The target is a HAD-IIIA family hydrolase from Microcoleus: MTTKVLLVDLDGTIRETASGKTFINEPTDQKAIEGVQEAIEHLSDKFTIIGVTNQGGVAAGHKSLASAIEEQRITLELFPRISEIFFCPNGGESCYQVSRGNEPIEFSAPLSGDGTKISCRKPGYGMLLLASRPLAEPKDCIMIGDRQEDKDAAEAYKIQFFWASVLKNPEEWRNVK

The starting design is a 63-residue minibinder with two helices: MSEEEERLRERRAALSNARSILRYIESKADEILEKDGGLTEREARTFARLFARVIYYAEEAIE

In silico complex, binder last:
């Protein structure tokens, strides 16, 4: 049995603010995008699903690290079939894995063969690698996102990319493989 | 930086990530021992992924 991994962006892909504001800064100010919960349920039959999100609002001072951690925990409640979420709160030096446990796990950015850091912050692929490579080879991973930085990260990691619009169309997400 | 120094940095980074996972597992074990009902299926699946990550990073460190 070959493990397959879906790396999924969060903001604008599966979640949006409940308030109508541009950014989620209060952890509870989020809701699932209409129709996406069903798509995630279906895709979870084939993929281990892991969220991957840039959270630059932490470094910018718009939210605390603790607030970002709680924000991801609430997202995991909205999507029971997502296994965990990785997020990058800084310039790419590290990222955090959030599960339904109490403590996040901090990971340092991985190094390439020449010793340079692979940024955790998309469009760098460090966070994608840390989340997925121990579980599956790139050929068995896909990414879904709504921004160019998501596409660029997927291309740099050499995994297949789909635009977030596929999650809103049952004819499309039934054919994602 | 020399080729040898680059390889040592890669090994240290892999070990650092493996150690982060092990610290989490130790802390989580204490939590599970305090609660009724023991390990849930979801927790078990999370541990399985974490163990795969520990093994992967440990193997990277010895290459």
């Amino acid at each position: 049995m070959t493990t397959k991994v879906l790396l999924v962006d969060l903001d604008g892909t599966i979640r949006e603010t409940a308030s109508g504001k541009t950014f989620i800064n209060e952890p509870t100010d989020q809701k699932a995008i209409e129709g996406v919960q069903e798509a995630i349920e279906h895709l979870s039959d084939k993929f281990t699903i892991i969220g991957v999100t840039n959270q630059g609002g932490v470094a910018a001072g718009h939210k605390s690290l603790a607030s970002a951690i709680e924000e991801q925990r609430i997202t995991l409640e909205l999507f029971p079939r997502i296994s965990e979420i990785f997020f990058c709160p800084n310039g790419g030096e590290s990222c955090y894995q959030v599960s339904r446990g109490n403590e996040p796990i901090e990971f340092s950015a991985p190094l390439s063969g020449d010793g340079t850091k692979i940024s955790c912050r998309k469009p760098g692929y460090g966070m994608l690698l840390l989340a997925s490579r121990p579980l599956a080879e790139p050929k068995d991973c896909i990414m879904i996102g709504d921004r160019q930085e998501d596409k660029d990260a997927a291309e740099a990691y050499k995994i297949q990319f789909f635009w977030a619009s596929v999650l809103k169309n049952p004819e499309e997400w039934r054919n994602v493989k | 930086m020399s080729e040898e120094e680059e390889r040592l940095r890669e090994r240290r980074a892999a070990l650092s990530n493996a150690r982060s996972i092990l610290r989490y597992i130790e802390s989580k074990a204490d939590e599970i021992l305090e609660k009724d009902g023991g390990l849930t299926e979801r927790e078990a699946r999370t541990f399985a992924r974490l163990f795969a990550r520990v093994i992967y990073y440990a193997e990277e460190a010895i290459e």

The site under review spans target strands carrying F86, I105 and F107, a helical stretch from L129 to L135, and the loops around E84, N102 and L111. It offers hydrophobic side chains, charged groups and backbone available for hydrogen bonding. All structures and binding outcomes here come from computation, and none has been measured.

A13Y/Y57F is predicted to be highly favorable for binding. The starting design cannot be placed reliably on the target, whereas this mutant settles onto the site. On the binder's first helix, Y13 lies against target S108, A109, L111 and K117 and hydrogen-bonds to the A109 backbone. On the second, F57 meets target F107 and L130, a nonpolar patch that may suit a ring without a hydroxyl. The swaps share the credit, and the mutant becomes the running best.

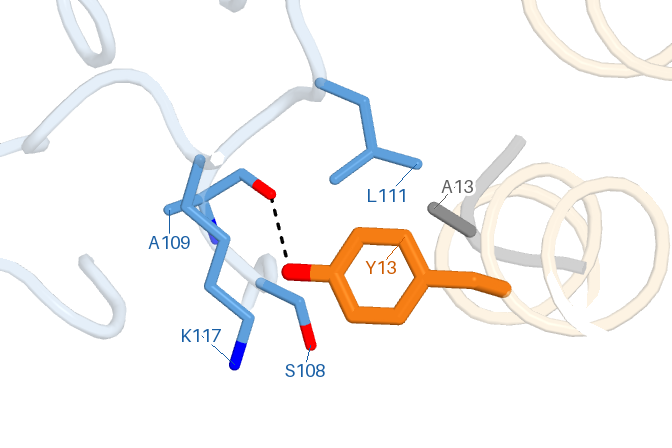
A13Y, with the old side chain in gray, the new one in orange, and target S108, A109, L111 and K117 in blue. Only one of the repeated predictions is pictured each time, with dashes for its possible hydrogen bonds; the text counts only contacts that most of the models share.

Following Y24F/R53Q, the modelled complex shows severely impaired binding and has no dependable arrangement. In the running best, binder Y24 hydrogen-bonds to target N102 and rests against E103 and I105. Binder R53 forms a salt bridge with target E84, lies along F86 and P134, and hydrogen-bonds to the backbone of L130 and A131. A shorter, neutral glutamine is unlikely to do all that, although the missing Y24 hydroxyl could also contribute. Neither swap is kept.

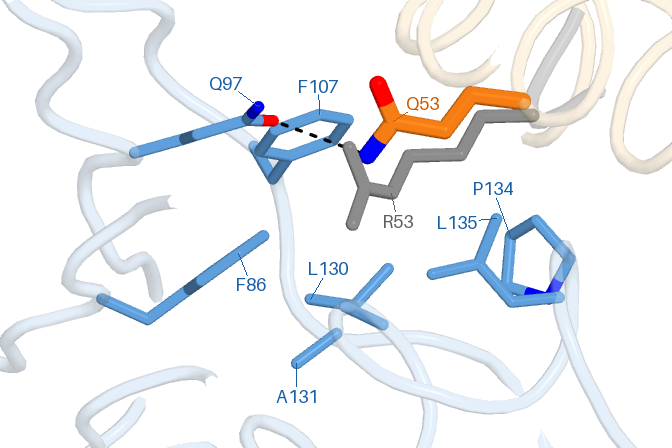
R53Q among target F86, Q97, L130, A131 and P134.

With I21L/Y24G/R49S/Y56K, predicted association with the target deteriorates sharply, and the mutant is dropped. No clear binding mode remains. Before the swaps, binder I21 touches target F107, binder R49 pairs with target E84, and binder Y56 leans on target R133 and P134. Glycine removes the ring at 24 and tends to loosen helices, serine cannot form the salt bridge, and lysine would bring positive charge toward target R133. Any of these could be costly.

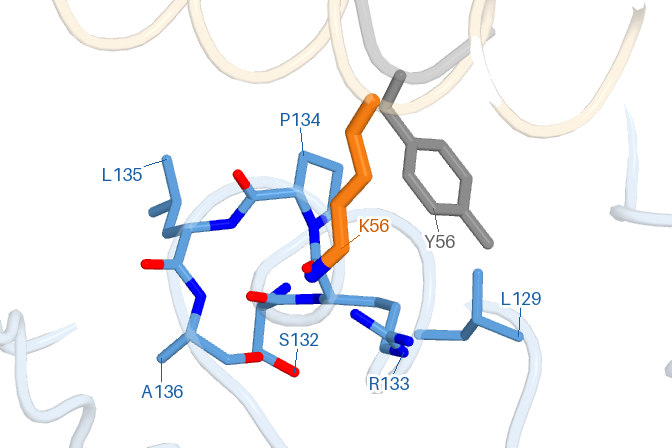
Y56K, with the mutant laid onto the earlier design's pose, near target L129, R133 and P134.

Adding R49L to the binder is expected to make binding much weaker. This swap alone leaves the binder without a reliable placement. Binder R49, on the second helix, lies against target E84 and L135 and forms a salt bridge with E84. Leucine retains a hydrocarbon surface but gives up reach and charge, which suggests that those properties matter here. R49 stays.

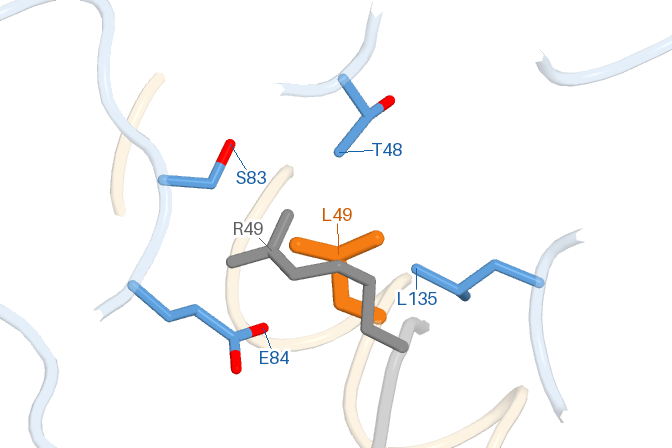
R49L beside target T48, S83, E84 and L135.

Here N17L/R42I/R49M/F57L is examined. Computed binding is greatly diminished, with no settled pose. Leucine at 17 cannot repeat the asparagine's hydrogen bond to the target S108 backbone, nor isoleucine at 42 the arginine's bond to the target P80 backbone. Leucine at 57 offers target F107 and L130 less surface than a ring does. The mutant also loses R49, which may be enough to explain the result, so it is set aside without a verdict on the individual swaps.

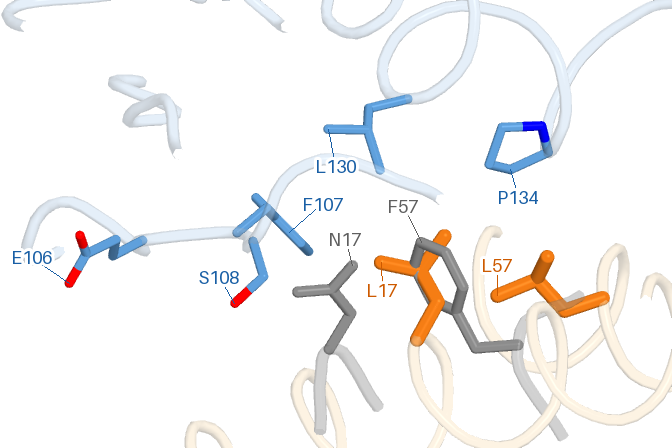
N17L and F57L with target E106, F107, S108, L130 and P134.

With R42L/R49W in place, the binder plausibly binds the target worse, according to the prediction. Binder L42 touches target S83, giving up both the bond to the P80 backbone and an approach to the like-charged R100. Binder W49 covers target T48, S83 and L135, while binder T46 comes against target E84. The broad indole may partly compensate for the lost salt bridge, since a pose survives, but the running best is unchanged.

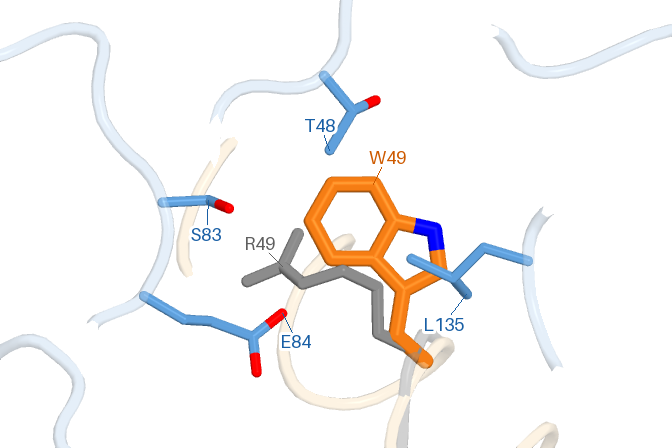
R49W beside target T48, S83, E84 and L135.

R42Q/L50Y/Y56N/F57H is computed to be strongly unfavorable for binding. The binder adopts a different pose, with its Q42 at target A109 and L111. Binder position 50 moves from target I105 to F107, L130 and P134. Binder N56 now hydrogen-bonds to target Q97 and N102, and binder H57 to target E84. Making 56 and 57 more polar may undo the packing that holds the earlier orientation. Despite the new hydrogen bonds, none of the swaps goes forward.

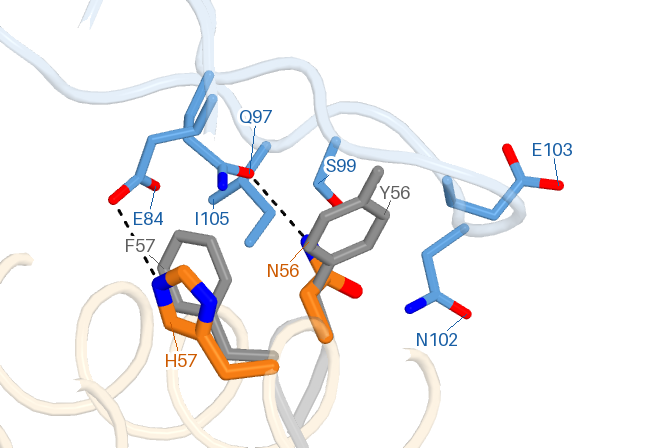
Y56N and F57H, with the old binder laid onto the new pose, near target E84, Q97 and N102.

Following E10R, the complex shows improved predicted binding. Binder E10 only grazes target L111 and G115, while R10 rests against L111. Its neighbor R9 gains a hydrogen bond to the target G115 backbone, although binder Y13 loses its contact with target S108 and its bond to A109. Arginine's longer chain probably reaches this loop better, and its charge may suit the nearby target D114. This mutant becomes the running best.

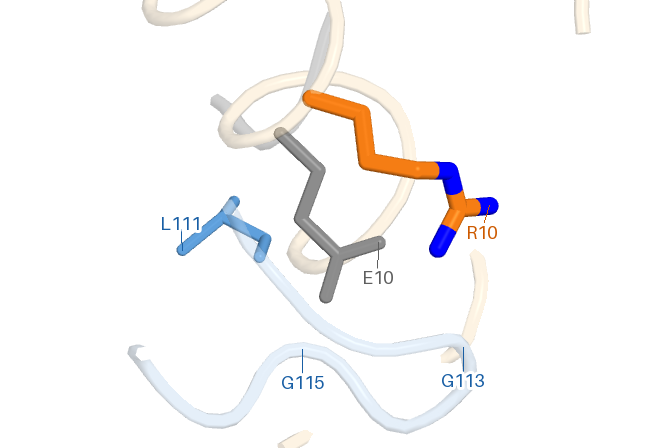
E10R next to target L111, G113 and G115.

With E6S/R49S, the modelled association seems to deteriorate badly, and the binder's position becomes uncertain. Binder E6 makes only glancing contact with target D114, so the likelier cause is again the loss of R49. Serine is too short to reproduce its contacts with target E84 and L135. Both swaps are discarded.

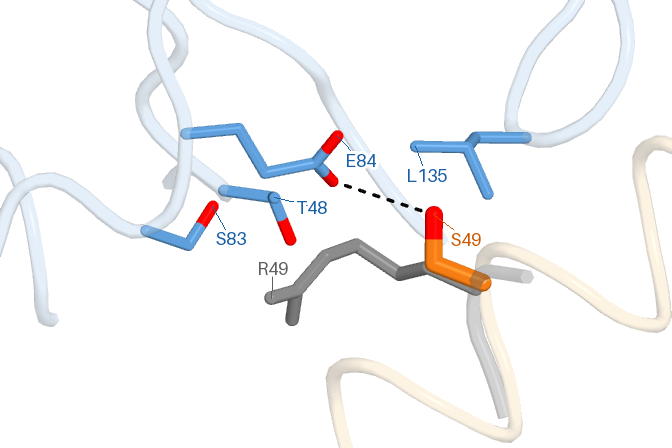
R49S beside target T48, S83, E84 and L135.

Adding R9K/R10S/E31H/R53Y is predicted to make binding far weaker. No trustworthy pose emerges, and the running best stands. The swaps alter binder R9 and R10, which hold target G115 and L111, and binder E31, which scarcely reaches target N102. They also remove binder R53, whose partners now include target E84, Q97 and the A131 backbone. Tyrosine might cover target F86 and P134, but it lacks arginine's charge and spread of hydrogen-bond donors. That makes R53Y a likely contributor, though it is not isolated.

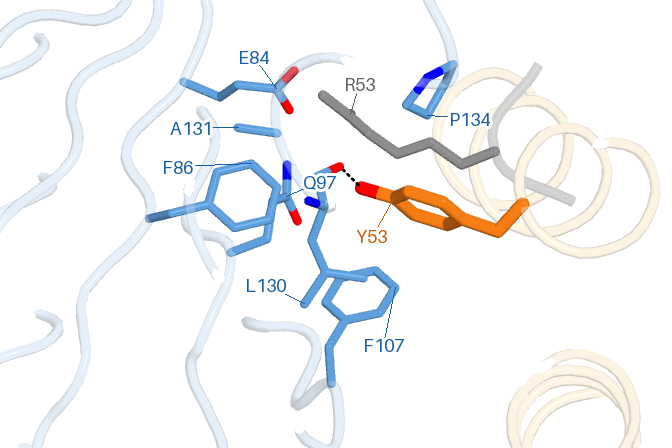
R53Y among target E84, F86, Q97, A131 and P134.

Here E31R is examined, and predicted binding is diminished by it. Binder E31, late in the first helix, brushes target N102, whereas R31 finds no lasting partner on the target. So small a change in contacts does not explain the decline. E31 is retained.

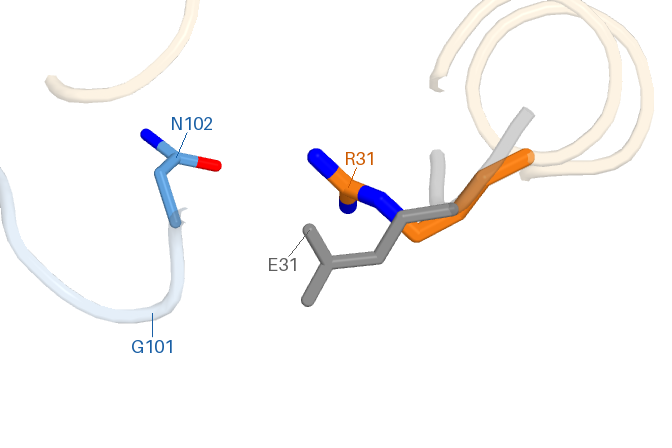
E31R near target G101 and N102.

With E6A/Y13I/S27R/Y56L in place, the binder plausibly binds better in the model. Binder A6 sits against target D114, perhaps because a repelling negative charge is gone. Binder I13 contacts target S108 and L111, where the tyrosine had come to lie on P110 and L111. Position 27 trades a hydrogen bond to target N102 for a salt bridge with E103, and binder L56 keeps the contact with target R133 and P134. Binder R9 also gains contact with target L111, and binder R10 a bond to the target G113 backbone. A closer fit along this loop may explain the gain, but no single swap can claim it. All four enter the running best.

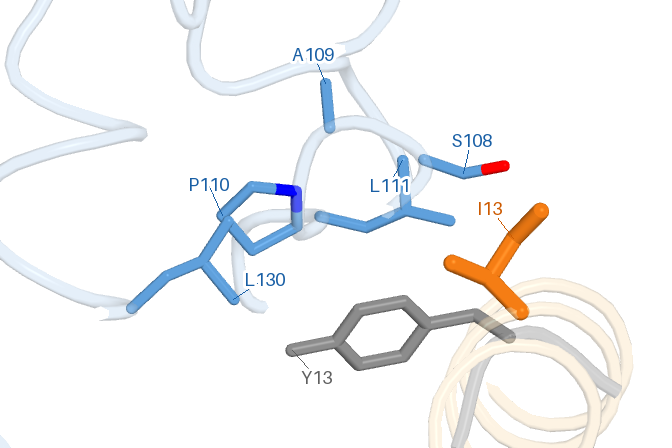
Y13I against target S108, A109, P110 and L111.

Y24F/L56Y is favorable for predicted binding. Binder Y24 by now touches only target I105 and no longer hydrogen-bonds to N102, while F24 lies against both. Restoring tyrosine at 56 adds target L129 to the contact with R133 and P134. Binder M1 picks up target G115, though binder R9 loses its hold on the loop and binder N17 its packing against target S108. Both swaps are carried forward. Their success points toward R53Q as the problem in Y24F/R53Q, with the caution that the surrounding sequence has changed.

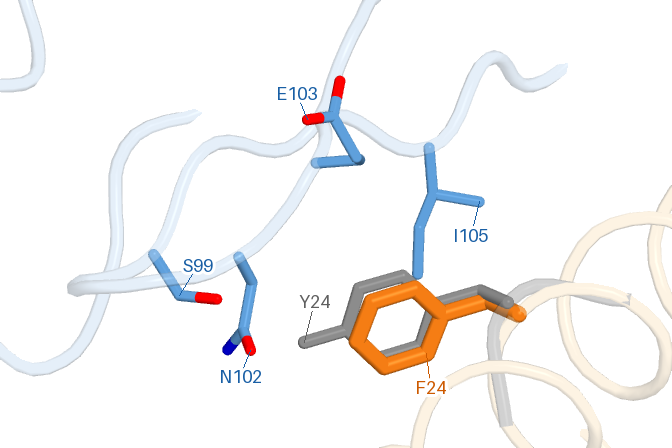
Y24F with target S99, N102, E103 and I105.

Following R9A/I13V, the complex shows essentially unchanged computed binding. Binder position 9 hardly reaches target L111 as either arginine or alanine. Binder V13 keeps target L111 but loses S108, and binder M1 leaves target G115. A smaller branched side chain thus seems sufficient at 13, but with no clear gain the running best keeps R9 and I13.

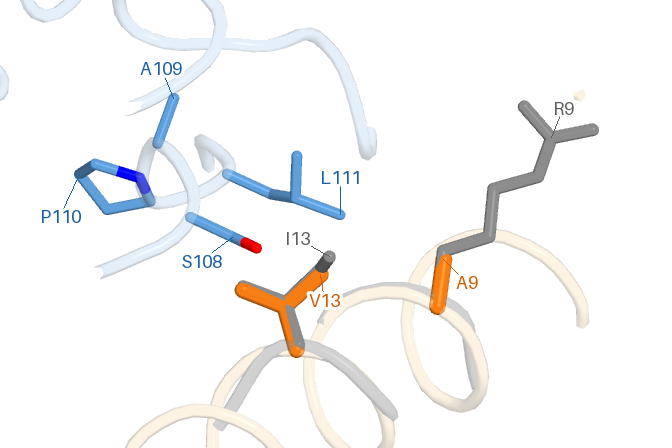
I13V and R9A near target S108, A109, P110 and L111.

With R9A/E31R, the predicted association seems to hold. Binder A9 again only skims target L111. This time binder R31 forms a salt bridge with target E103, while binder M1 loses target G115 and binder R53 loses its bond to target Q97. These changes may cancel out. Neither mutant containing E31R improves on its parent, so a salt bridge at the rim is no guarantee of benefit. The swaps are not adopted.

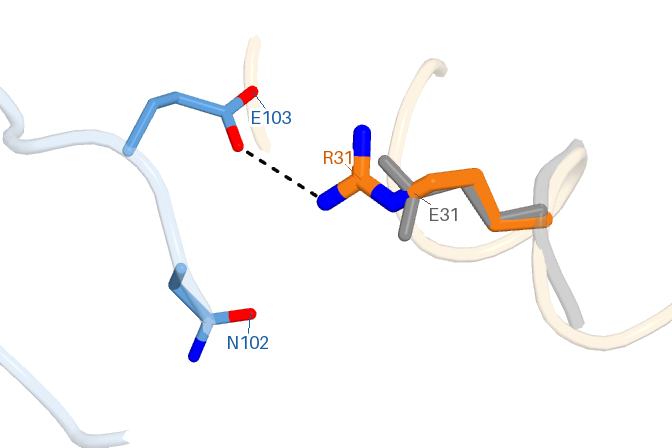
E31R near target N102 and E103.

Adding A6P/I21M/R53V/Y56I is expected to make binding much weaker, and no credible pose remains. Proline may disturb the first helix where it meets target D114, and methionine puts a more flexible chain at the contact with target F107. Valine cannot supply any of binder R53's polar bonds, and isoleucine removes the ring lying over target L129, R133 and P134. Losing R53 fits the earlier failures, though the causes cannot be separated. The mutant is dropped.

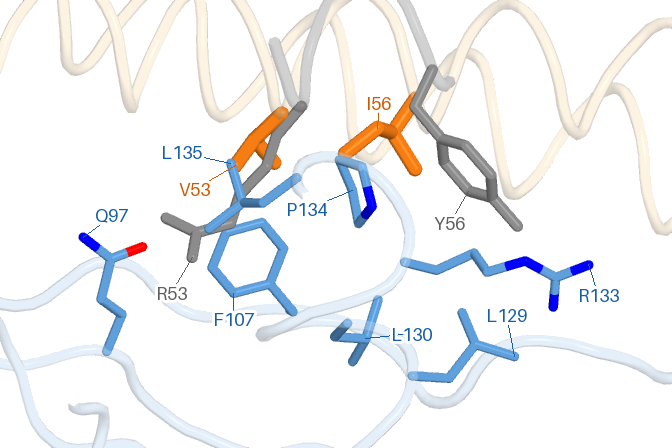
R53V and Y56I, with the mutant laid onto the earlier design's pose, near target Q97, L129, L130, R133 and P134.

The best design overall carries E6A/E10R/A13I/Y24F/S27R/Y57F, has a confidently modelled interface, and is predicted to bind far better than the start: MSEEEARLRRRRIALSNARSILRFIERKADEILEKDGGLTEREARTFARLFARVIYFAEEAIE

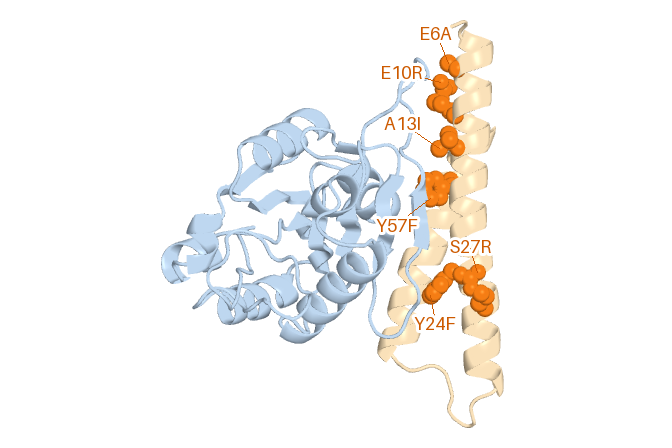
The whole final complex, with the target in pale blue, the binder in pale orange, and side chains that differ from the start as orange spheres.

On the binder's second helix, the predictions favor arginines at 49 and 53, both pairing with target E84. The evidence is most direct for R49, since R53 is only ever replaced alongside other residues. Next to them they favor F57 against target F107 and L130, and tyrosine at 56 over target R133 and P134, where leucine is also tolerated. Hydrophobic side chains at binder 21, 24 and 50 cover target I105 and F107, while binder N17 and S20 hydrogen-bond to that strand's backbone. Facing the target loop from L111 to G115, the predictions favor arginine at 10 and, less certainly, a small neutral residue at 6 and a hydrophobic one at 13. Binder R9 appears dispensable in the final design.

The predictions argue against replacing R49 or R53, even with hydrophobic residues, and give no reason to put arginine at 31. Glycine or proline within the first helix, and more polar replacements for the rings at 56 and 57, are also best avoided, although these appear only in combined swaps.